Reshaping a Minibinder Against a Winged Helix-Turn-Helix Regulator

The starting design is a 94-residue minibinder that lays its second and third helices against a bacterial winged helix-turn-helix transcriptional regulator. All structures and shifts in binding described here are predictions from a computational model, not experimental observations.

Target sequence: MTKSLVEKVYTYNKALSEPQRIKMMKIICSTEENTICVSDIARILNISQPAATKHLKILCDAGFIKRKRIGSNVFYTEDIATIEDYKKVLEYSFVQGFKPCRFGYDCDNCPYKETCA

Starting binder sequence: NHNIELIDSMIAYFEEAMKSASKKDADNLDDVVDFALNLKGQVKNGDKLTVYGIKSQVLALIDLLFDDEADKIKYKSGVIEIAQAHIAKYGPNQ

Backbone model:
Amino acid sequence: MTKSLVEKVYTYNKALSEPQRIKMMKIICSTEENTICVSDIARILNISQPAATKHLKILCDAGFIKRKRIGSNVFYTEDIATIEDYKKVLEYSFVQGFKPCRFGYDCDNCPYKETCA
Amino acid sequence: NHNIELIDSMIAYFEEAMKSASKKDADNLDDVVDFALNLKGQVKNGDKLTVYGIKSQVLALIDLLFDDEADKIKYKSGVIEIAQAHIAKYGPNQ
């Protein structure tokens, strides 16, 4: 995750912008490794297993959780490094990291979007 | 257990499909395989999953994971055919 500050904040916040995904993070972070499968999450949150799977994929794709296949079971654990990066990126951005735009806030025509801070 | 055989047939179908799929489709198909493995674990643990329940959940996941309508139709058709063949072999019992 060495992308622009704006892109990093967006990517992380988008993954966490759904209440069910926040509840999934709470469940995963508060349980032991290799104990939580999709059926457990679906049962606890009262949603379908396919819906839980899609939410879990969104969290995995953003890096907040990892999945681990053990036999016929797929378990989920939090990724501490990504959670720490999220905390740092969010704090830094609003404290000092966002800079005055050097392109007049014309984002549609901006050549600097990959390095925008 | 006949439903283990059903799930294994679906896994084999998706694993074969991954060999010729785009990188994005192969990633989605791997998630479907993992989902089917979790269903298999549920059956092994004594959960009461029917042929219809297994089929409907896999079809729903395909709709949720894939964006391309042609891909959805292709993969769902494969699942439907596998379920139909299973019912033809063992009857419609749940």

On binder helix 2, Asp30, Asp31 and Asp34 face a basic patch formed by the target's Lys57, Arg67 and Arg69, while Leu37 and Asn38 reach the region around target Ser72 and Val74. Binder Phe35 joins helix 3 in surrounding target Pro50. From here on, residues belong to the binder unless marked as the target's. Each round is compared with the reference, the best design so far, which at first is the starting design.

Round 1 makes the change A60E on helix 3, where Ala60 rests against target Pro50. The calculation favors it, and it becomes the reference. Glu60 keeps the proline contact and adds a hydrogen bond to target Ser48, so the gain probably comes from reaching a polar partner that alanine cannot use.

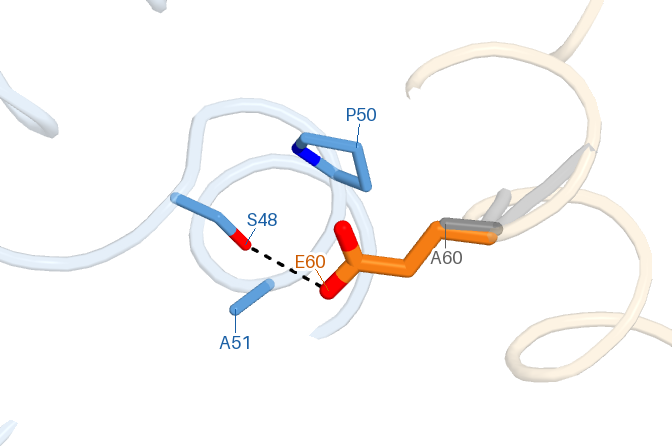
A60E beside target Ser48, Pro50 and Ala51, with the old side chain in gray, the new one in orange and the target's residues in blue. Here and below, any dashes link polar atoms that lie close in one sampled model; the text counts only contacts that most of the models share.

Round 2 tries F35Y, at a ring that lies against target Gln49, Pro50 and Thr53. This is strongly disfavored by the calculation and is dropped. Tyrosine touches the same residues, so the contacts do not explain the loss. One possibility is that its hydroxyl is hard to accommodate in a snug site.

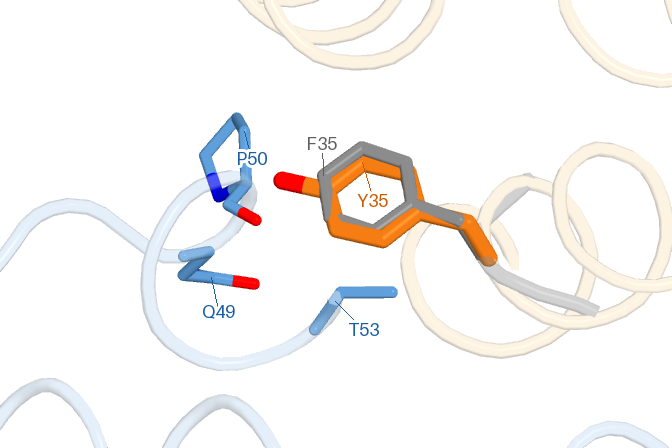
F35Y with target Gln49, Pro50 and Thr53.

In round 3, D30S replaces an aspartate that forms salt bridges with target Arg67 and Arg69. The calculation is essentially indifferent, and the reference stands. Ser30 has no lasting contact with the target, which suggests that these bridges add little net benefit. Ion pairs often barely repay the cost of taking charged groups out of water.

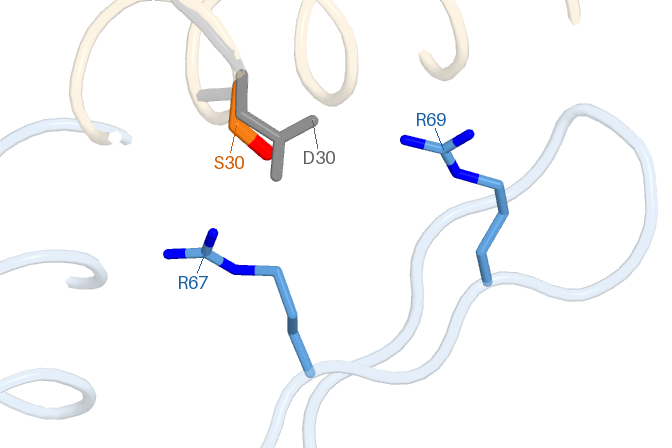
D30S with target Arg67 and Arg69.

Round 4 combines N28D/Q42K. Asn28 only grazes target Lys57, and Gln42 hydrogen bonds to target Gln49. The calculation disfavors the pair by a wide margin, so neither is kept. Asp28 gains a salt bridge to target Lys57, but Lys42 loses the hydrogen bond and merely brushes target Ser39 and Gln49. That loss, or added positive charge near a basic target, may outweigh the bridge, though the two changes cannot be separated.

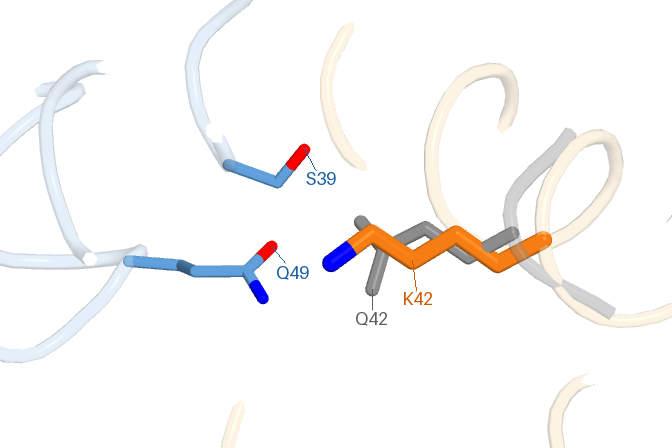
Q42K with target Ser39 and Gln49.

Round 5 tests L37N/E60V. Leu37 leans on target Arg69, while Glu60 bonds to target Ser48 and touches target Pro50. The result is heavily disfavored and is discarded. Asn37 sits against target Ser72 instead of the arginine, and Val60 retains only the proline contact. Lost nonpolar packing and a lost hydrogen bond could both contribute.

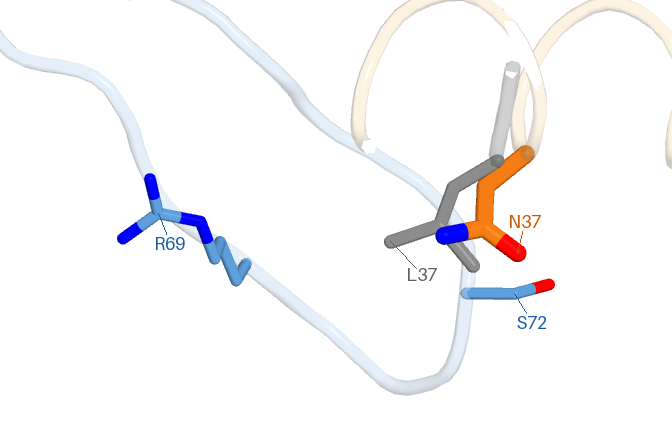
L37N with target Arg69 and Ser72.

Round 6 introduces D31A. Asp31 lies against target Lys57 and pairs its charge with both that lysine and target Arg67. The change is favored by the calculation and joins the reference. Ala31 still touches the lysine but gives up the salt bridges, so the contacts alone do not account for the gain. Alanine's preference for helices may help, as may relief of repulsion from nearby Asp30 and Asp34.

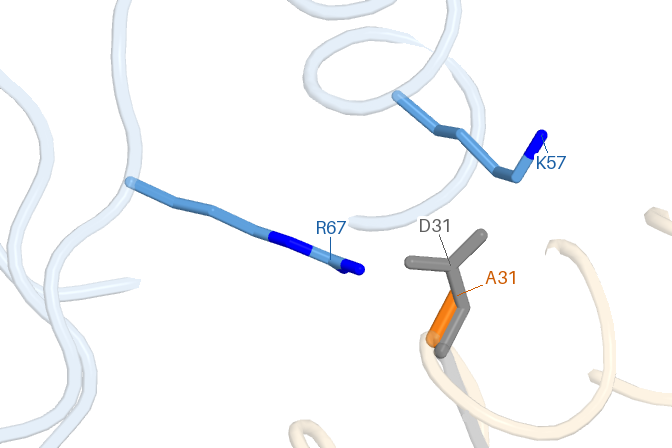
D31A with target Lys57 and Arg67.

Round 7 makes K44Q, where Lys44 hydrogen bonds to target Ser72. The calculation finds little to choose between them, and lysine stays. Gln44 bonds to the same serine, so one polar side chain seems to stand in for the other.

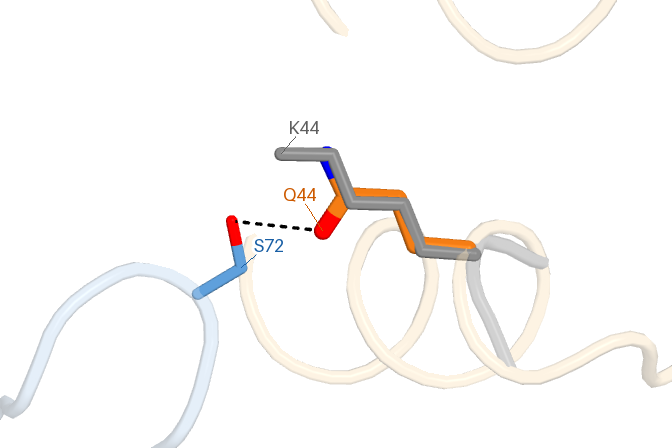
K44Q with target Ser72.

Round 8 pairs F35L/G41N. Phe35 contacts target Gln49, Pro50 and Thr53, while Gly41 hardly reaches target Ser72. The calculation favors this design, and both changes are carried forward. Leu35 keeps target Gln49 and Pro50 but leaves the threonine. Asn41 settles against target Ser72 and Asn73, hydrogen bonding to both and to the serine's backbone. Elsewhere, Leu37 picks up target Ser72 and Val74, and a backbone hydrogen bond links Asp30 to target Arg69. An easier fit at 35 or the new polar bonds could be responsible; this round cannot say which.

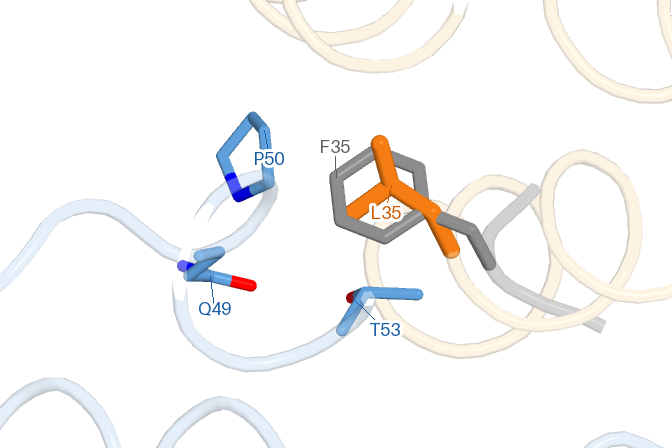
F35L with target Gln49, Pro50 and Thr53.

Round 9 tries D30L/V33L. Asp30 bridges target Arg67 and Arg69 and has the backbone bond to the latter, which Val33 also touches. The pair is disfavored and set aside. Leu30 simply rests on target Arg67, Leu33 makes no consistent contact, and Asp34 loses its salt bridge to target Arg69. Since serine was tolerated at 30, added bulk or the disturbance of neighbors is a likelier cause than the loss of Asp30's charge alone.

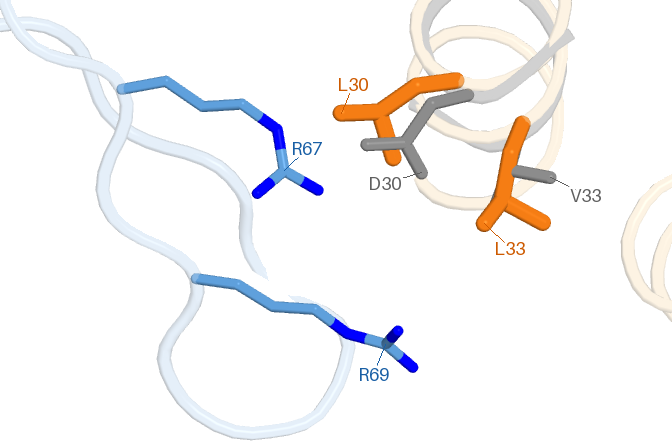
D30L/V33L with target Arg67 and Arg69.

In round 10, N41D/E60K alters the asparagine bonded to target Ser72 and Asn73 and the glutamate bonded to target Ser48. The calculation disfavors it, leaving the reference as it is. Asp41 still touches target Ser72, as Lys40 now does, and Lys60 touches target Pro50, but both changed positions lose their hydrogen bonds. Those losses, or the charge reversal at 60, may explain the result.

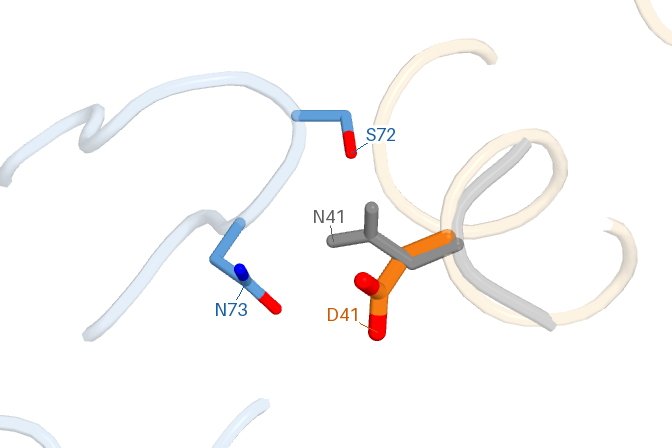
N41D with target Ser72 and Asn73.

Round 11 tests L39Y, at a leucine in only glancing contact with target Gln49. Tyrosine is disfavored by the calculation, so Leu39 remains. The ring makes fuller contact with the glutamine, which leaves the loss unexplained. Its bulk may be awkward for the binder's own packing.

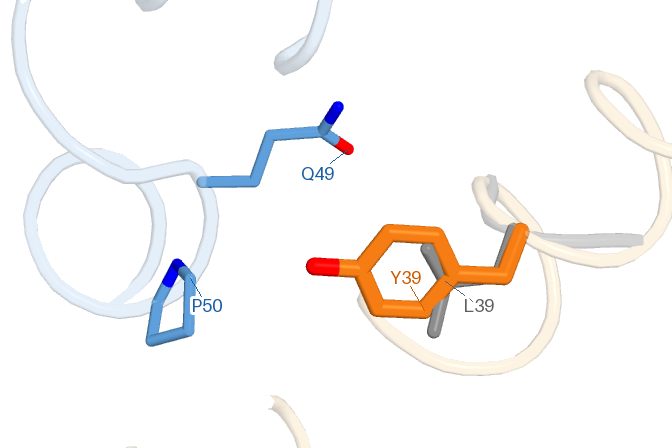
L39Y with target Gln49 and Pro50.

Round 12 makes N41G/P92V. Asn41 hydrogen bonds to target Ser72 and Asn73, whereas Pro92 lies in a loop with no regular target contact. The outcome is about neutral, and neither change is adopted. Gly41 forms a backbone-to-backbone hydrogen bond with target Ser72, Lys40 meets that serine, and Val92 stays out of the interface. Asn38 trades its bond to target Gln49 for packing against target Val74 and a bond to its backbone. These adjustments may compensate, so the Asn41 side chain looks dispensable in this setting.

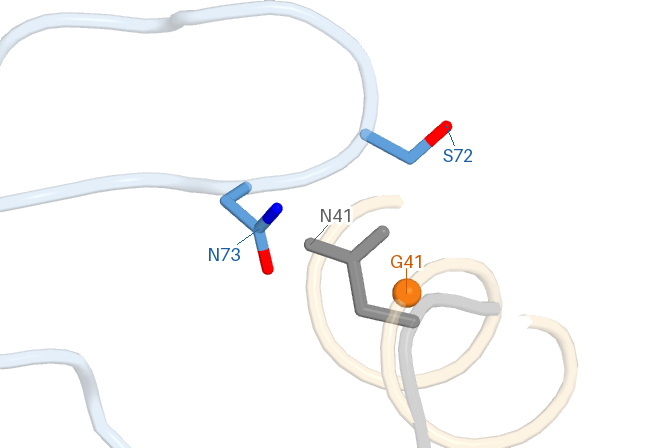
N41G with target Ser72 and Asn73.

Round 13 combines N38L/E60Q. Asn38 touches target Val38 and bonds to target Gln49, and Glu60 engages target Ser48 and Pro50. The calculation disfavors the combination, and it is not kept. Leu38 lies against target Val38, Ser39 and Gln49 without a hydrogen bond, while Gln60 preserves the glutamate's contacts. Gln57 gains a bond to target Gln49, and Leu37 slips off target Val74. A greasy residue may suit position 38 poorly, or the charge at 60 may matter.

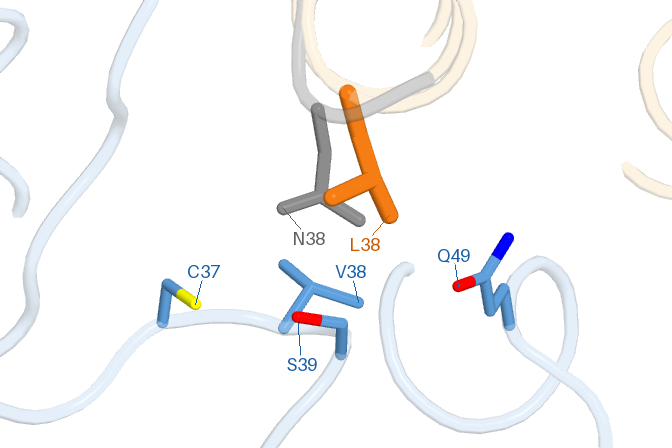
N38L with target Cys37, Val38, Ser39 and Gln49.

Round 14 tries L37M, where leucine fits against target Arg69, Ser72 and Val74. Methionine is disfavored, and Leu37 is retained. Met37 keeps the arginine and serine but misses the valine. Branched leucine probably fills this spot better than a flexible, unbranched chain.

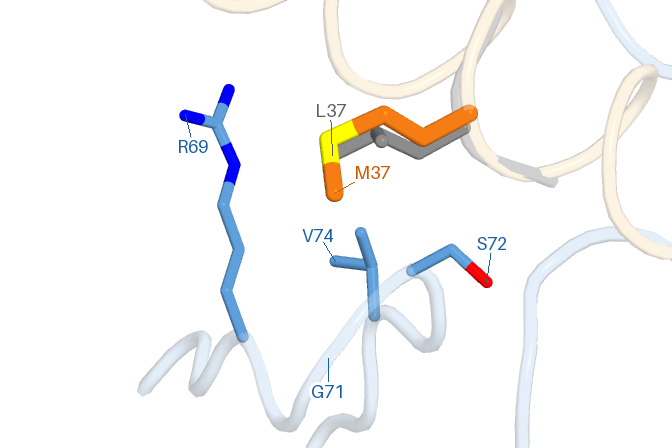
L37M with target Arg69, Gly71, Ser72 and Val74.

In round 15, E60L replaces the glutamate that bonds to target Ser48 and rests on target Pro50. The calculation disfavors the change, so the reference holds. Leu60 touches only the proline, as alanine, valine and lysine did. Because this change comes alone, it supports the inference that glutamate's polar end matters beyond its bulk.

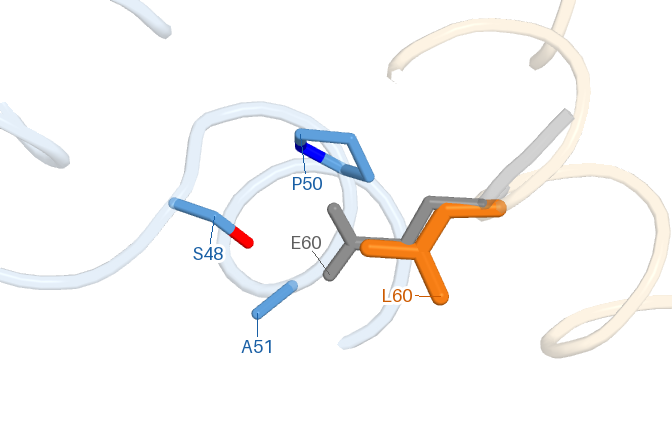
E60L with target Ser48, Pro50 and Ala51.

Round 16 tests N38S/K44E. Asn38 contacts target Val38 and bonds to target Gln49, while Lys44 now only skims target Ser72. The pair is favored by the calculation and becomes the reference. Ser38 keeps the glutamine bond without the valine contact. Glu44 hydrogen bonds to target Ser72 and Lys40 rests against it, although Asn41 loses its bond to that serine's backbone. A compact polar residue at 38 and an acid facing a basic target are both plausible contributors, and neither is tested alone.

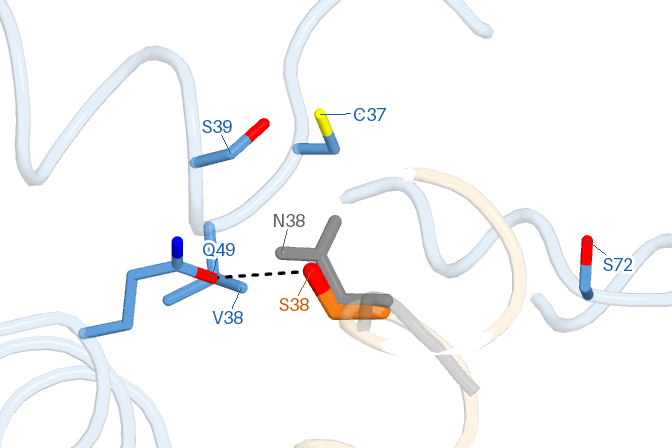
N38S with target Cys37, Val38, Ser39, Gln49 and Ser72.

Round 17 makes L35F/N41G. Leu35 sits against target Gln49 and Pro50, and Asn41 bonds to target Ser72 and Asn73. The calculation disfavors this return to the starting residues, and it is dropped. Phe35 regains target Thr53 and Leu64 packs against target Lys54, but Gly41 scarcely meets the asparagine's partners. Ser38 loses its bond to target Gln49, Leu37 its contact with target Ser72, and Asp30 its backbone bond with target Arg69. Since glycine was tolerated in round 12, suspicion falls on the larger ring, although the surrounding residues now differ.

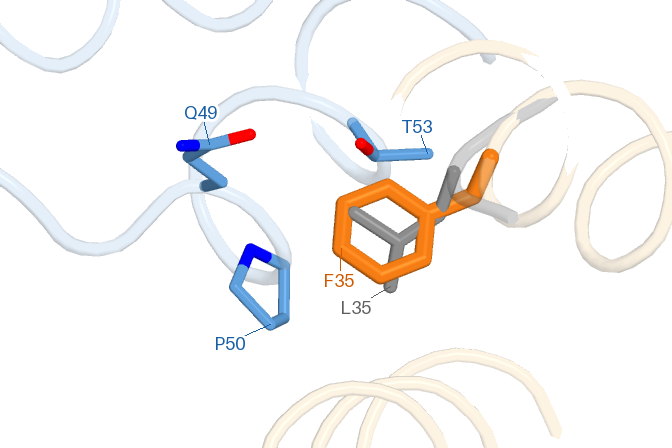
L35F with target Gln49, Pro50 and Thr53.

The best design overall is the reference from round 16, carrying D31A/F35L/N38S/G41N/K44E/A60E. The calculation strongly favors it over the start, and its interface is predicted with confidence.

Final binder sequence: NHNIELIDSMIAYFEEAMKSASKKDADNLDAVVDLALSLKNQVENGDKLTVYGIKSQVLELIDLLFDDEADKIKYKSGVIEIAQAHIAKYGPNQ

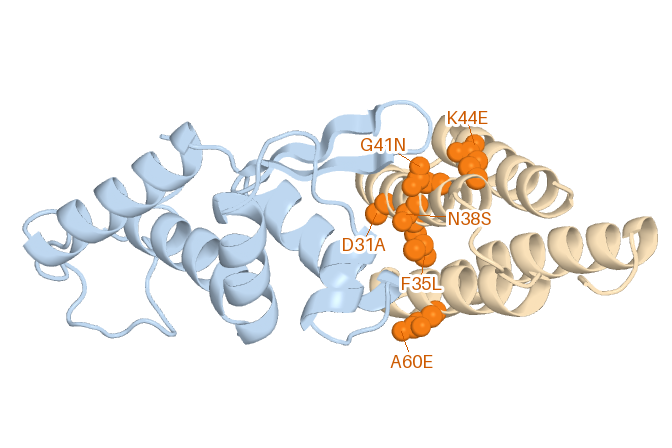
The whole final complex, with the target in pale blue, the binder in pale orange and the side chains that differ from the start as orange spheres.

The predictions favor a binder that surrounds target Pro50 with moderately sized side chains, including Leu35, Leu61 and Leu64, and places a glutamate at 60 to reach target Ser48. At the basic patch, the favored design has Asp34 pairing with target Arg67 and Arg69, a small alanine at 31 against target Lys57, and a leucine at 37 reaching target Val74. The acid at 30 appears optional. Along the rest of helix 2, it offers hydrogen bonding partners: Ser38 and Gln42 for target Gln49, and Asn41 and Glu44 for target Ser72, although their individual worth is uncertain.

The predictions argue against tyrosine at 35 or 39, methionine at 37 and a nonpolar residue at 60. Paired changes also cast doubt on phenylalanine at 35, asparagine at 37, lysine at 42 or 60, and leucine at 30, 33 or 38. On this surface, predicted binding seems to depend more on well-fitted side chains and well-placed polar groups than on extra bulk or extra salt bridges.